Designing a nanobody against a Croceibacter thioredoxin family protein

The target, a thioredoxin family protein from Croceibacter: MKSIFLLVFMLSSVLIQAQQDDVWLTDYNEAQKIAREKKLPLFMYFTGSDWCKPCIKLKEDYFETSEFLNKTNDFVLLMVDRPYRLDIISEVQMEKNKALIKKYNKENTFPLMLLLDYKGKVLKDISGYSGDPRYYRAFINENS

The starting nanobody: EVQLVESGGGLVQAGGSLRLSCVASGINIETASLAWYRQPPGNERDWVATIIRTRIYYADSVKGRFTVSRDNAKNTLYLQMNSLEPEDTATYYCWDSRRNIWGQGTLVTVSS

This is the structural model for those sequences.
């Protein structure tokens, strides 16, 4: 019984992680094009996947949950990762992400999430993570 | 090494149909995030469709006429194009945005 439960838990963790990786776009122009065509809001999320402890915690507390993943059809998601290691994202992706950080995250705040309308205008933002996912949940729910 | 190879382009009359293929190697099509783009003669590449695992987005200009699907056994992404119009004339590309890998493209010409 416990061994079967552990196997199911490990399988569920892999599935959740694969689903999250599959819901995040990584190219701004593609994300903006989809948002414009579908008239959906665009959430642009700035993270440091290998160093930002609040970002990692927020991912575990909210972005990996079924509640979040079940809502991802209602908006477009763009991940702007700025890892410390050079082997997590491609060199091309790193240069794209650095350009977006320079333009939209000039204070270098991580985590930062921006809400853009489908025309590309920044409407709202939320930054930091204290360990309470209710604020990010409200931000997503009230703006999608 | 990741490679994308498109095929299935050709000359077709307006109102006709074509199915494009994008054969992938070095990535698993079942879980990949891929897109179809097209480049009309003398113009920039324009977005057609995106597939993120099971989620599919279509440009409004092709919605209802074009369908994306995959064959996991053949590691192939398809673009079924129906009710083709002369404005659909373009070179069609398959793209992996995460690796910035494009296929060589396949030319579709729709005559009136």
């Amino acid at each position: 019984m416990k061994s079967i439960f552990l196997l199911v838990f490990m399988l569920s963790s892999v599935l959740i992680q694969a689903q999250q990786d599959d819901v995040w776009l990584t190219d701004y122009n593609e994300a903006q094009k989809i948002a414009r065509e579908k008239k959906l809001p665009l959430f642009m999320y700035f993270t440091g996947s290998d160093w930002c402890k609040p970002c990692i915690k927020l991912k575990e507390d909210y972005f990996e949950t079924s509640e979040f993943l079940n809502k991802t059809n209602d908006f477009v998601l763009l991940m702007v990762d700025r890892p410390y290691r050079l082997d997590i994202i491609s060199e091309v992706q790193m240069e794209k992400n650095k350009a977006l950080i320079k333009k939209y995250n000039k204070e270098n705040t991580f985590p930062l999430m921006l809400l853009l309308d489908y025309k590309g205008k920044v409407l709202k933002d939320i930054s930091g993570y204290s360990g309470d996912p209710r604020y990010y949940r409200a931000f997503i729910n009230e703006n999608s | 090494e990741v490679q994308l190879v498109e095929s299935g382009g050709g000359l077709v009359q307006a109102g006709g149909s074509l199915r494009l293929s994008c054969v992938a190697s070095g990535i698993n099509i079942e879980t990949a995030s891929l897109a179809w783009y097209r480049q009309p003669p003398g113009n920039e590449r324009d977005w057609v469709a995106t597939i993120i695992r099971t989620r599919i987005y279509y440009a409004d200009s092709v919605k209802g006429r074009f369908t994306v699907s995959r064959d996991n056994a053949k590691n192939t992404l398809y673009l079924q194009m129906n009710s083709l119009e002369p404005e659909d004339t373009a070179t069609y590309y398959c793209w992996d945005s995460r690796r910035n890998i494009w296929g060589q493209g396949t030319l579709v010409t729709v005559s009136s």

The site combines a target loop, D21 to D27, with a helix bearing E30, K33, I34, E37 and K38, flanked by T72, N73 and V92. The nanobody meets it with two binding loops, CDR2 and CDR3, and part of its framework. Numbering is sequential along each chain rather than by an antibody scheme.

All structures and binding effects here are computed predictions, not measurements. Each round mutates the baseline, the best nanobody so far.

1. Q: What do Y57S, Y58E and A59R in CDR2 do alongside R98N in CDR3? A: The variant ranks far lower and has no reliable pose. In the baseline, Y57 rests on target I34, the Y58 backbone hydrogen-bonds to target K38, and R98 bonds to the target backbone at D21 and W24. Shortening residues 57 and 98 may remove support, but no single mutation can be blamed.

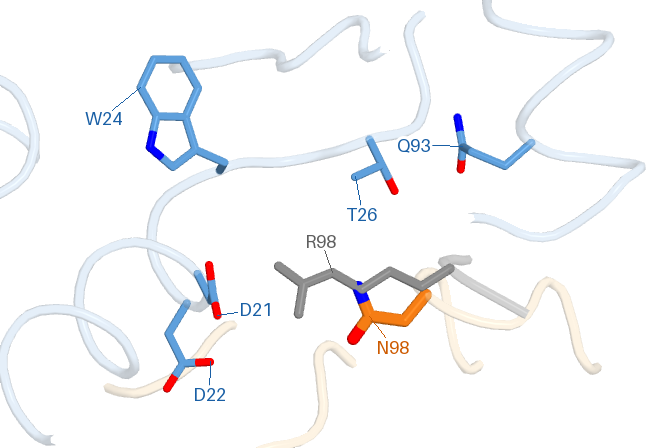
Overlay of R98N near target D21, W24 and T26, with the old side chain gray, the new one orange and target residues blue. The close-ups each come from a single predicted structure, whose polar contacts are dashed; a bond that most other predictions lack is treated as absent in the text.

2. Q: What about Y57W alone, in CDR2? A: It ranks higher and becomes the baseline. Both rings pack against target I34, so the contacts do not explain the gain. Tryptophan's broader face may cover this hydrophobic spot better.

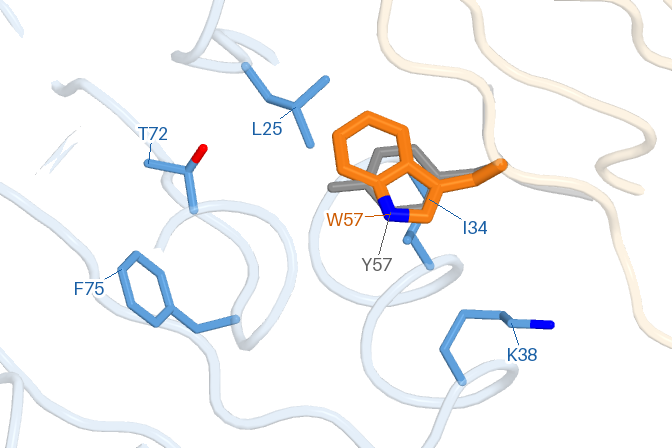
Y57W beside target L25, I34 and K38.

3. Q: How do R55K and Y58S in CDR2 fare with S97D and N100S in CDR3? A: Together they rank far lower. K55 keeps a backbone bond at target T72 but loses target N73, while S58 preserves the bond to target K38. D97 and S100 add hydrogen bonds to target T26 and K96, respectively. However, D97 puts a negative charge near target E30, and binder D46 loses its salt bridge to target K33. These costs may outweigh the new bonds.

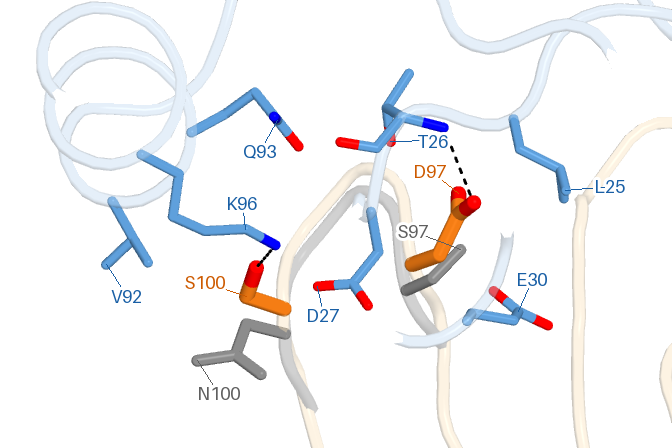
S97D and N100S near target T26, E30, V92 and K96.

4. Q: What follows from I29V in CDR1, R53G and T54S in CDR2, and N100V in CDR3? A: This design ranks higher, and all four carry forward. V100 settles against target V92, which asparagine only grazed. G53 gives up arginine's salt bridge to target D22, so that pairing is dispensable in this combination. Residues 29 and 54 make no lasting contact before or after. Hydrophobic packing or a more flexible loop could explain the gain.

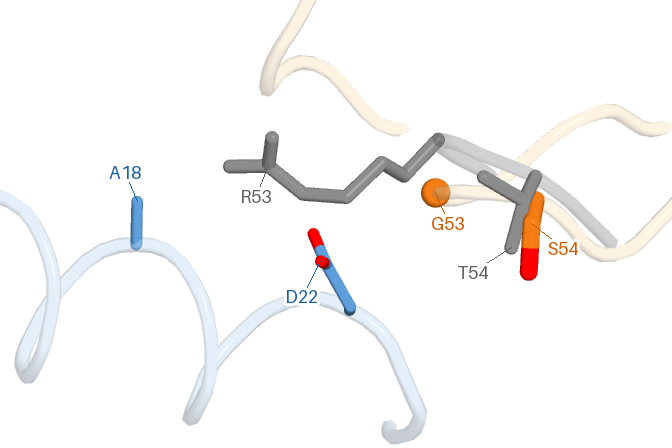
R53G and T54S near target A18 and D22.

5. Q: What does R55M do in CDR2? A: It ranks far lower. R55 lies against target T72, whereas the methionine variant cannot be placed with confidence. Methionine is long but uncharged, which suggests that arginine's polar, charged tip matters here.

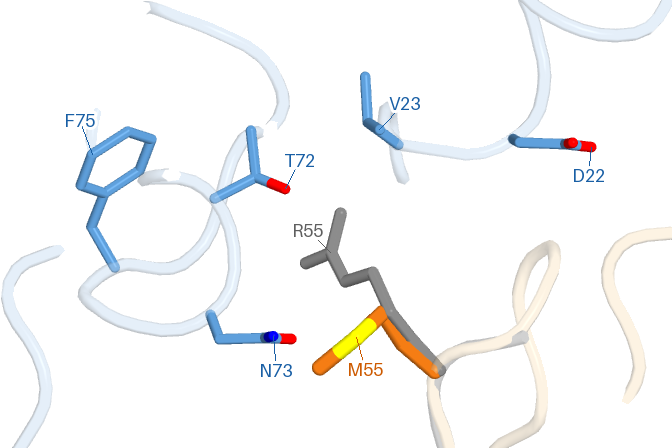
Overlay of R55M near target V23, T72 and N73.

6. Q: And I52R, also in CDR2? A: The result ranks far below the baseline. I52 packs against target D22, and with arginine no dependable pose emerges. Despite the nearby acid, there may be too little room for a long, charged side chain.

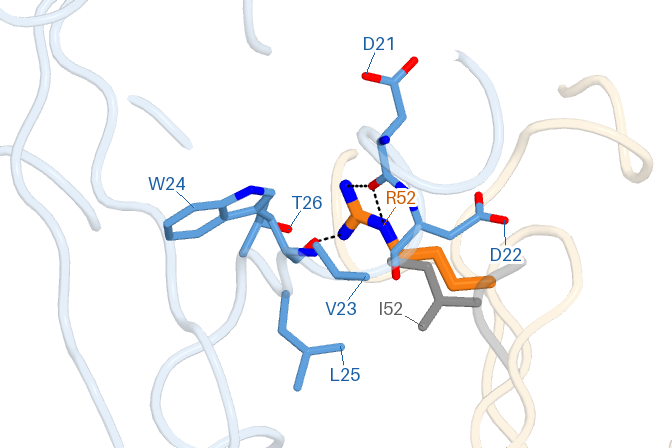
I52R beside target residues D21 to T26.

7. Q: What happens with E30R in CDR1, I52T in CDR2, and R99N and V100N in CDR3? A: The combination ranks higher and is the new baseline. T52 hydrogen-bonds to the target backbone at D22 and W24 and packs against target V23 and L25. Its neighbors engage too: G53 bonds backbone to backbone with target D22, and S54 bonds to target D21. Binder R30 makes no steady contact, N99 only brushes the target, and the restored N100 still packs against target V92. The CDR2 network is the likeliest cause, though this round does not isolate it.

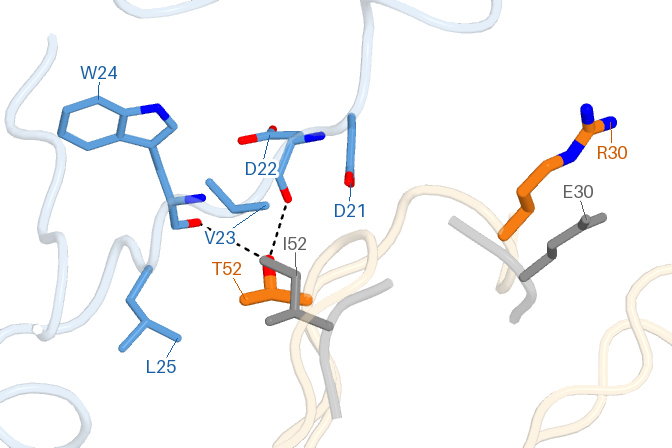
I52T and E30R, with target residues D21 to L25.

8. Q: How do T52I, S54T and W57F in CDR2 fare with N99R in CDR3? A: They rank far lower. I52 lies along target D22 to L25 but lacks the hydroxyl for threonine's hydrogen bonds. T54 loses target D21, and F57 keeps target I34 without reaching L40 and N73, which W57 now touches. R99 remains peripheral. A new bond from R55 to the backbone of target F75 apparently does not compensate.

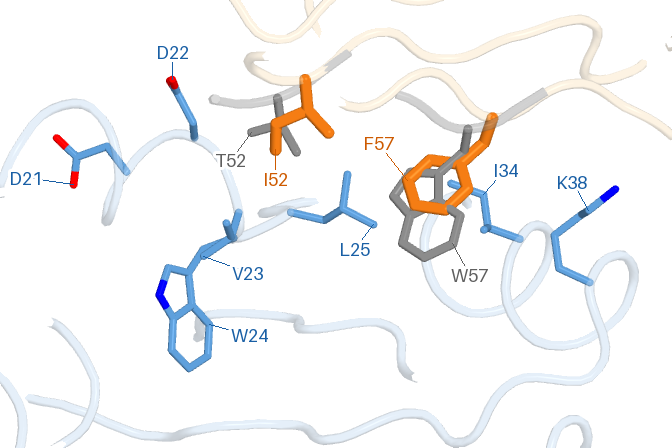
T52I and W57F near target D22, W24, L25 and I34.

9. Q: What is the effect of S97F in CDR3? A: The design ranks far lower, with no trustworthy pose. S97 bonds to target K96 through its own backbone, as phenylalanine could in principle. The bulky ring may instead crowd the interface or reshape the loop.

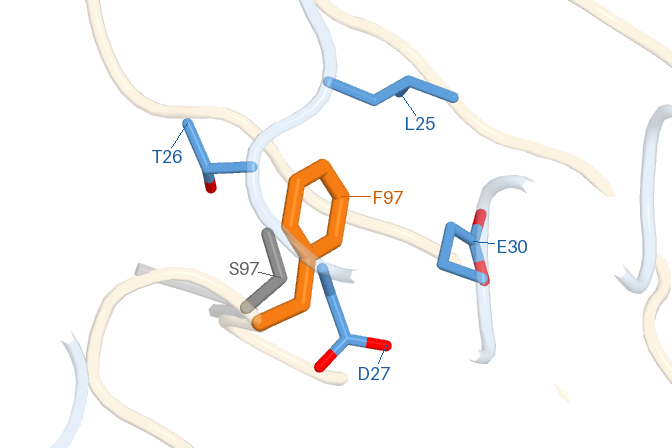
S97F beside target T26, D27 and E30.

10. Q: What about S33L and A35G in CDR1, G53A in CDR2 and S97Q in CDR3? A: This set ranks far lower. L33 gains packing against target L25 and T26, Q97 bonds to target T26, D27 and E30, and G35 loses a faint contact. Meanwhile, A53 lacks glycine's backbone bond to target D22, and T52 loses its hold on target V23, W24 and L25. The added contacts seem a poor trade for the CDR2 network.

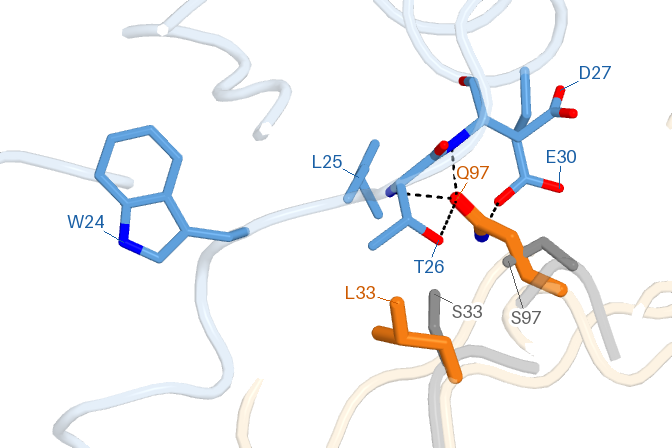
S97Q and S33L near target L25, T26, D27 and E30.

11. Q: What does S54T in CDR2 do by itself? A: It ranks lower. S54 bonds to target D21 through both backbone and side chain, while T54 makes no steady contact. R98 also loses its bond to the backbone of target W24. Threonine retains the hydroxyl, so its extra methyl probably disturbs the local geometry.

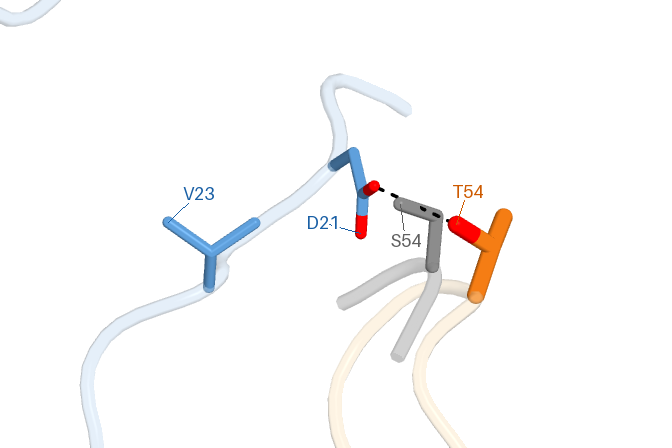
S54T beside target D21 and V23.

12. Q: How do G53Y and S54K in CDR2 combine with S97R and R98Y in CDR3? A: The variant ranks far lower and yields no convincing pose. Three small, hydrogen-bonding residues become large ones. Tyrosine also replaces R98, which forms a salt bridge with target D22 and contacts target W24, T26 and S90. Crowding and the lost salt bridge are both plausible causes.

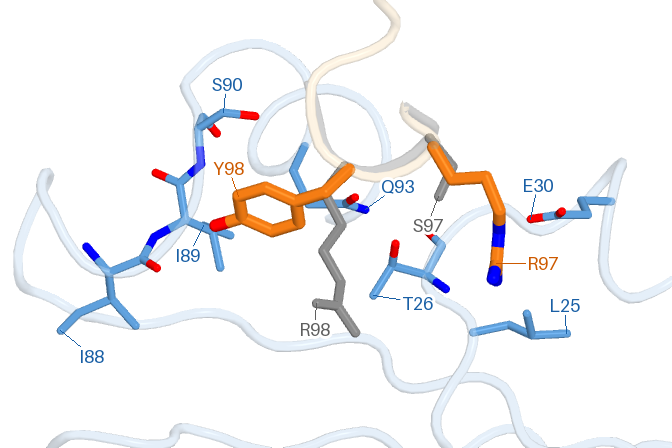
Overlay of R98Y and S97R near target T26, E30 and S90.

13. Q: What comes of T50F, T52K, G53R and W57Y, all in CDR2? A: They rank far lower, and the binding position is uncertain. The baseline uses T50 to hydrogen-bond to target E30, T52 and G53 to hold the target loop, and W57 to cover target I34. Enlarging the first three may prevent that close fit, although their effects cannot be separated.

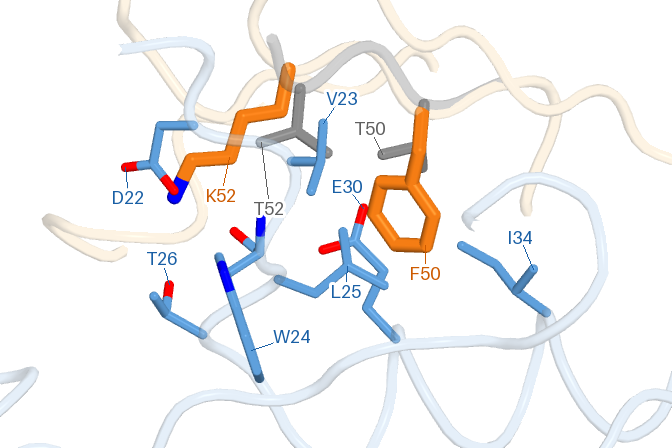
Overlay of T52K and T50F near target D22, W24, E30 and I34.

14. Q: What about A35G in CDR1 with R55Y, Y58F and A59L in CDR2? A: This design ranks far lower, and it docks differently. R55 contacts target V23, T72 and N73, whereas Y55 lands on target L115, L123 and N143. F58 lacks the bond to target K38, and G35 and L59 make no steady contact. The new contacts reflect a moved nanobody rather than a better fit at the original site.

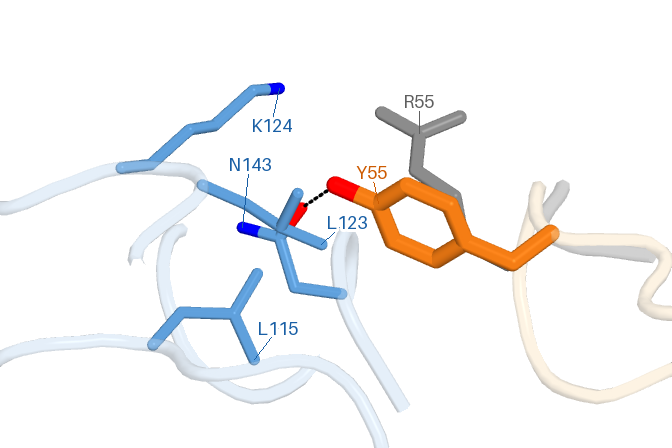
Overlay of R55Y near target L115, L123 and N143.

15. Q: What does T52S do in CDR2? A: It ranks far lower. Serine keeps the bond to the backbone of target D22 but loses the W24 bond and the packing against V23 and L25. G53 and S54 lose their backbone bonds, and W57 leaves target L40. Threonine's methyl group appears to seat the surrounding loop.

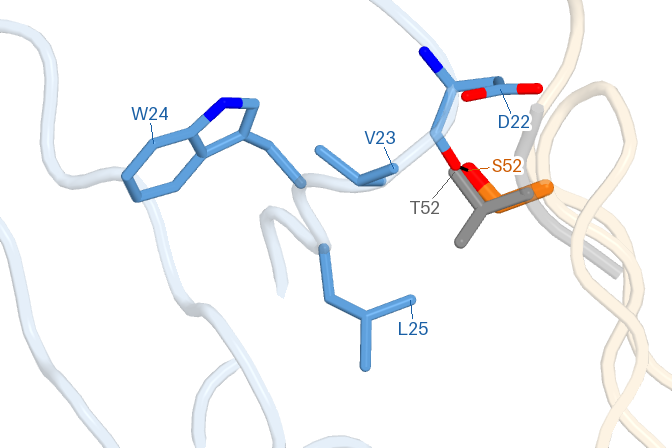
T52S beside target D22, V23, W24 and L25.

The best design comes from round 7 and ranks far higher than the start, with a confidently predicted interface. It carries I29V, E30R, I52T, R53G, T54S, Y57W and R99N.

Its sequence: EVQLVESGGGLVQAGGSLRLSCVASGINVRTASLAWYRQPPGNERDWVATITGSRIWYADSVKGRFTVSRDNAKNTLYLQMNSLEPEDTATYYCWDSRNNIWGQGTLVTVSS

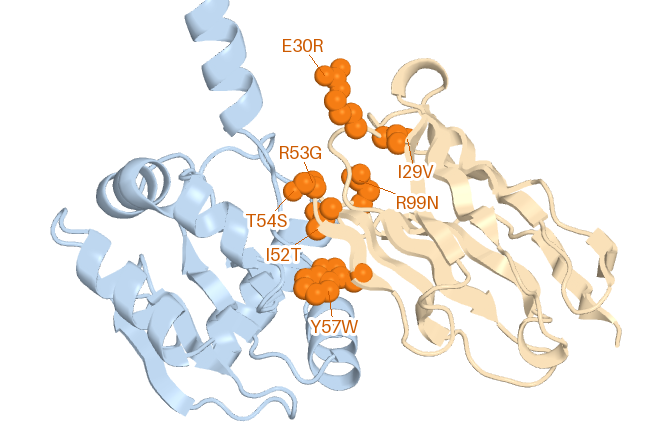
The final complex, with the target pale blue, the binder pale orange and side chains that differ from the start as orange spheres.

The predictions favor a compact CDR2 against target D21 to L25. Binder position 52 does best with threonine, which offers both a hydroxyl for the target backbone and a methyl for packing. Serine beats threonine at 54. Glycine at 53 completes this network, though it is never tested alone.

Nearby, the predictions favor tryptophan at binder position 57, over target I34, and arginine at 55, beside target T72 and N73. The best design also keeps W47 and T50 against the target helix, a small serine at 97, and R98 against target D22 and W24. They discourage long or bulky side chains at 52 and 97, methionine at 55, and combinations that add contacts elsewhere while loosening CDR2's hold on the target backbone.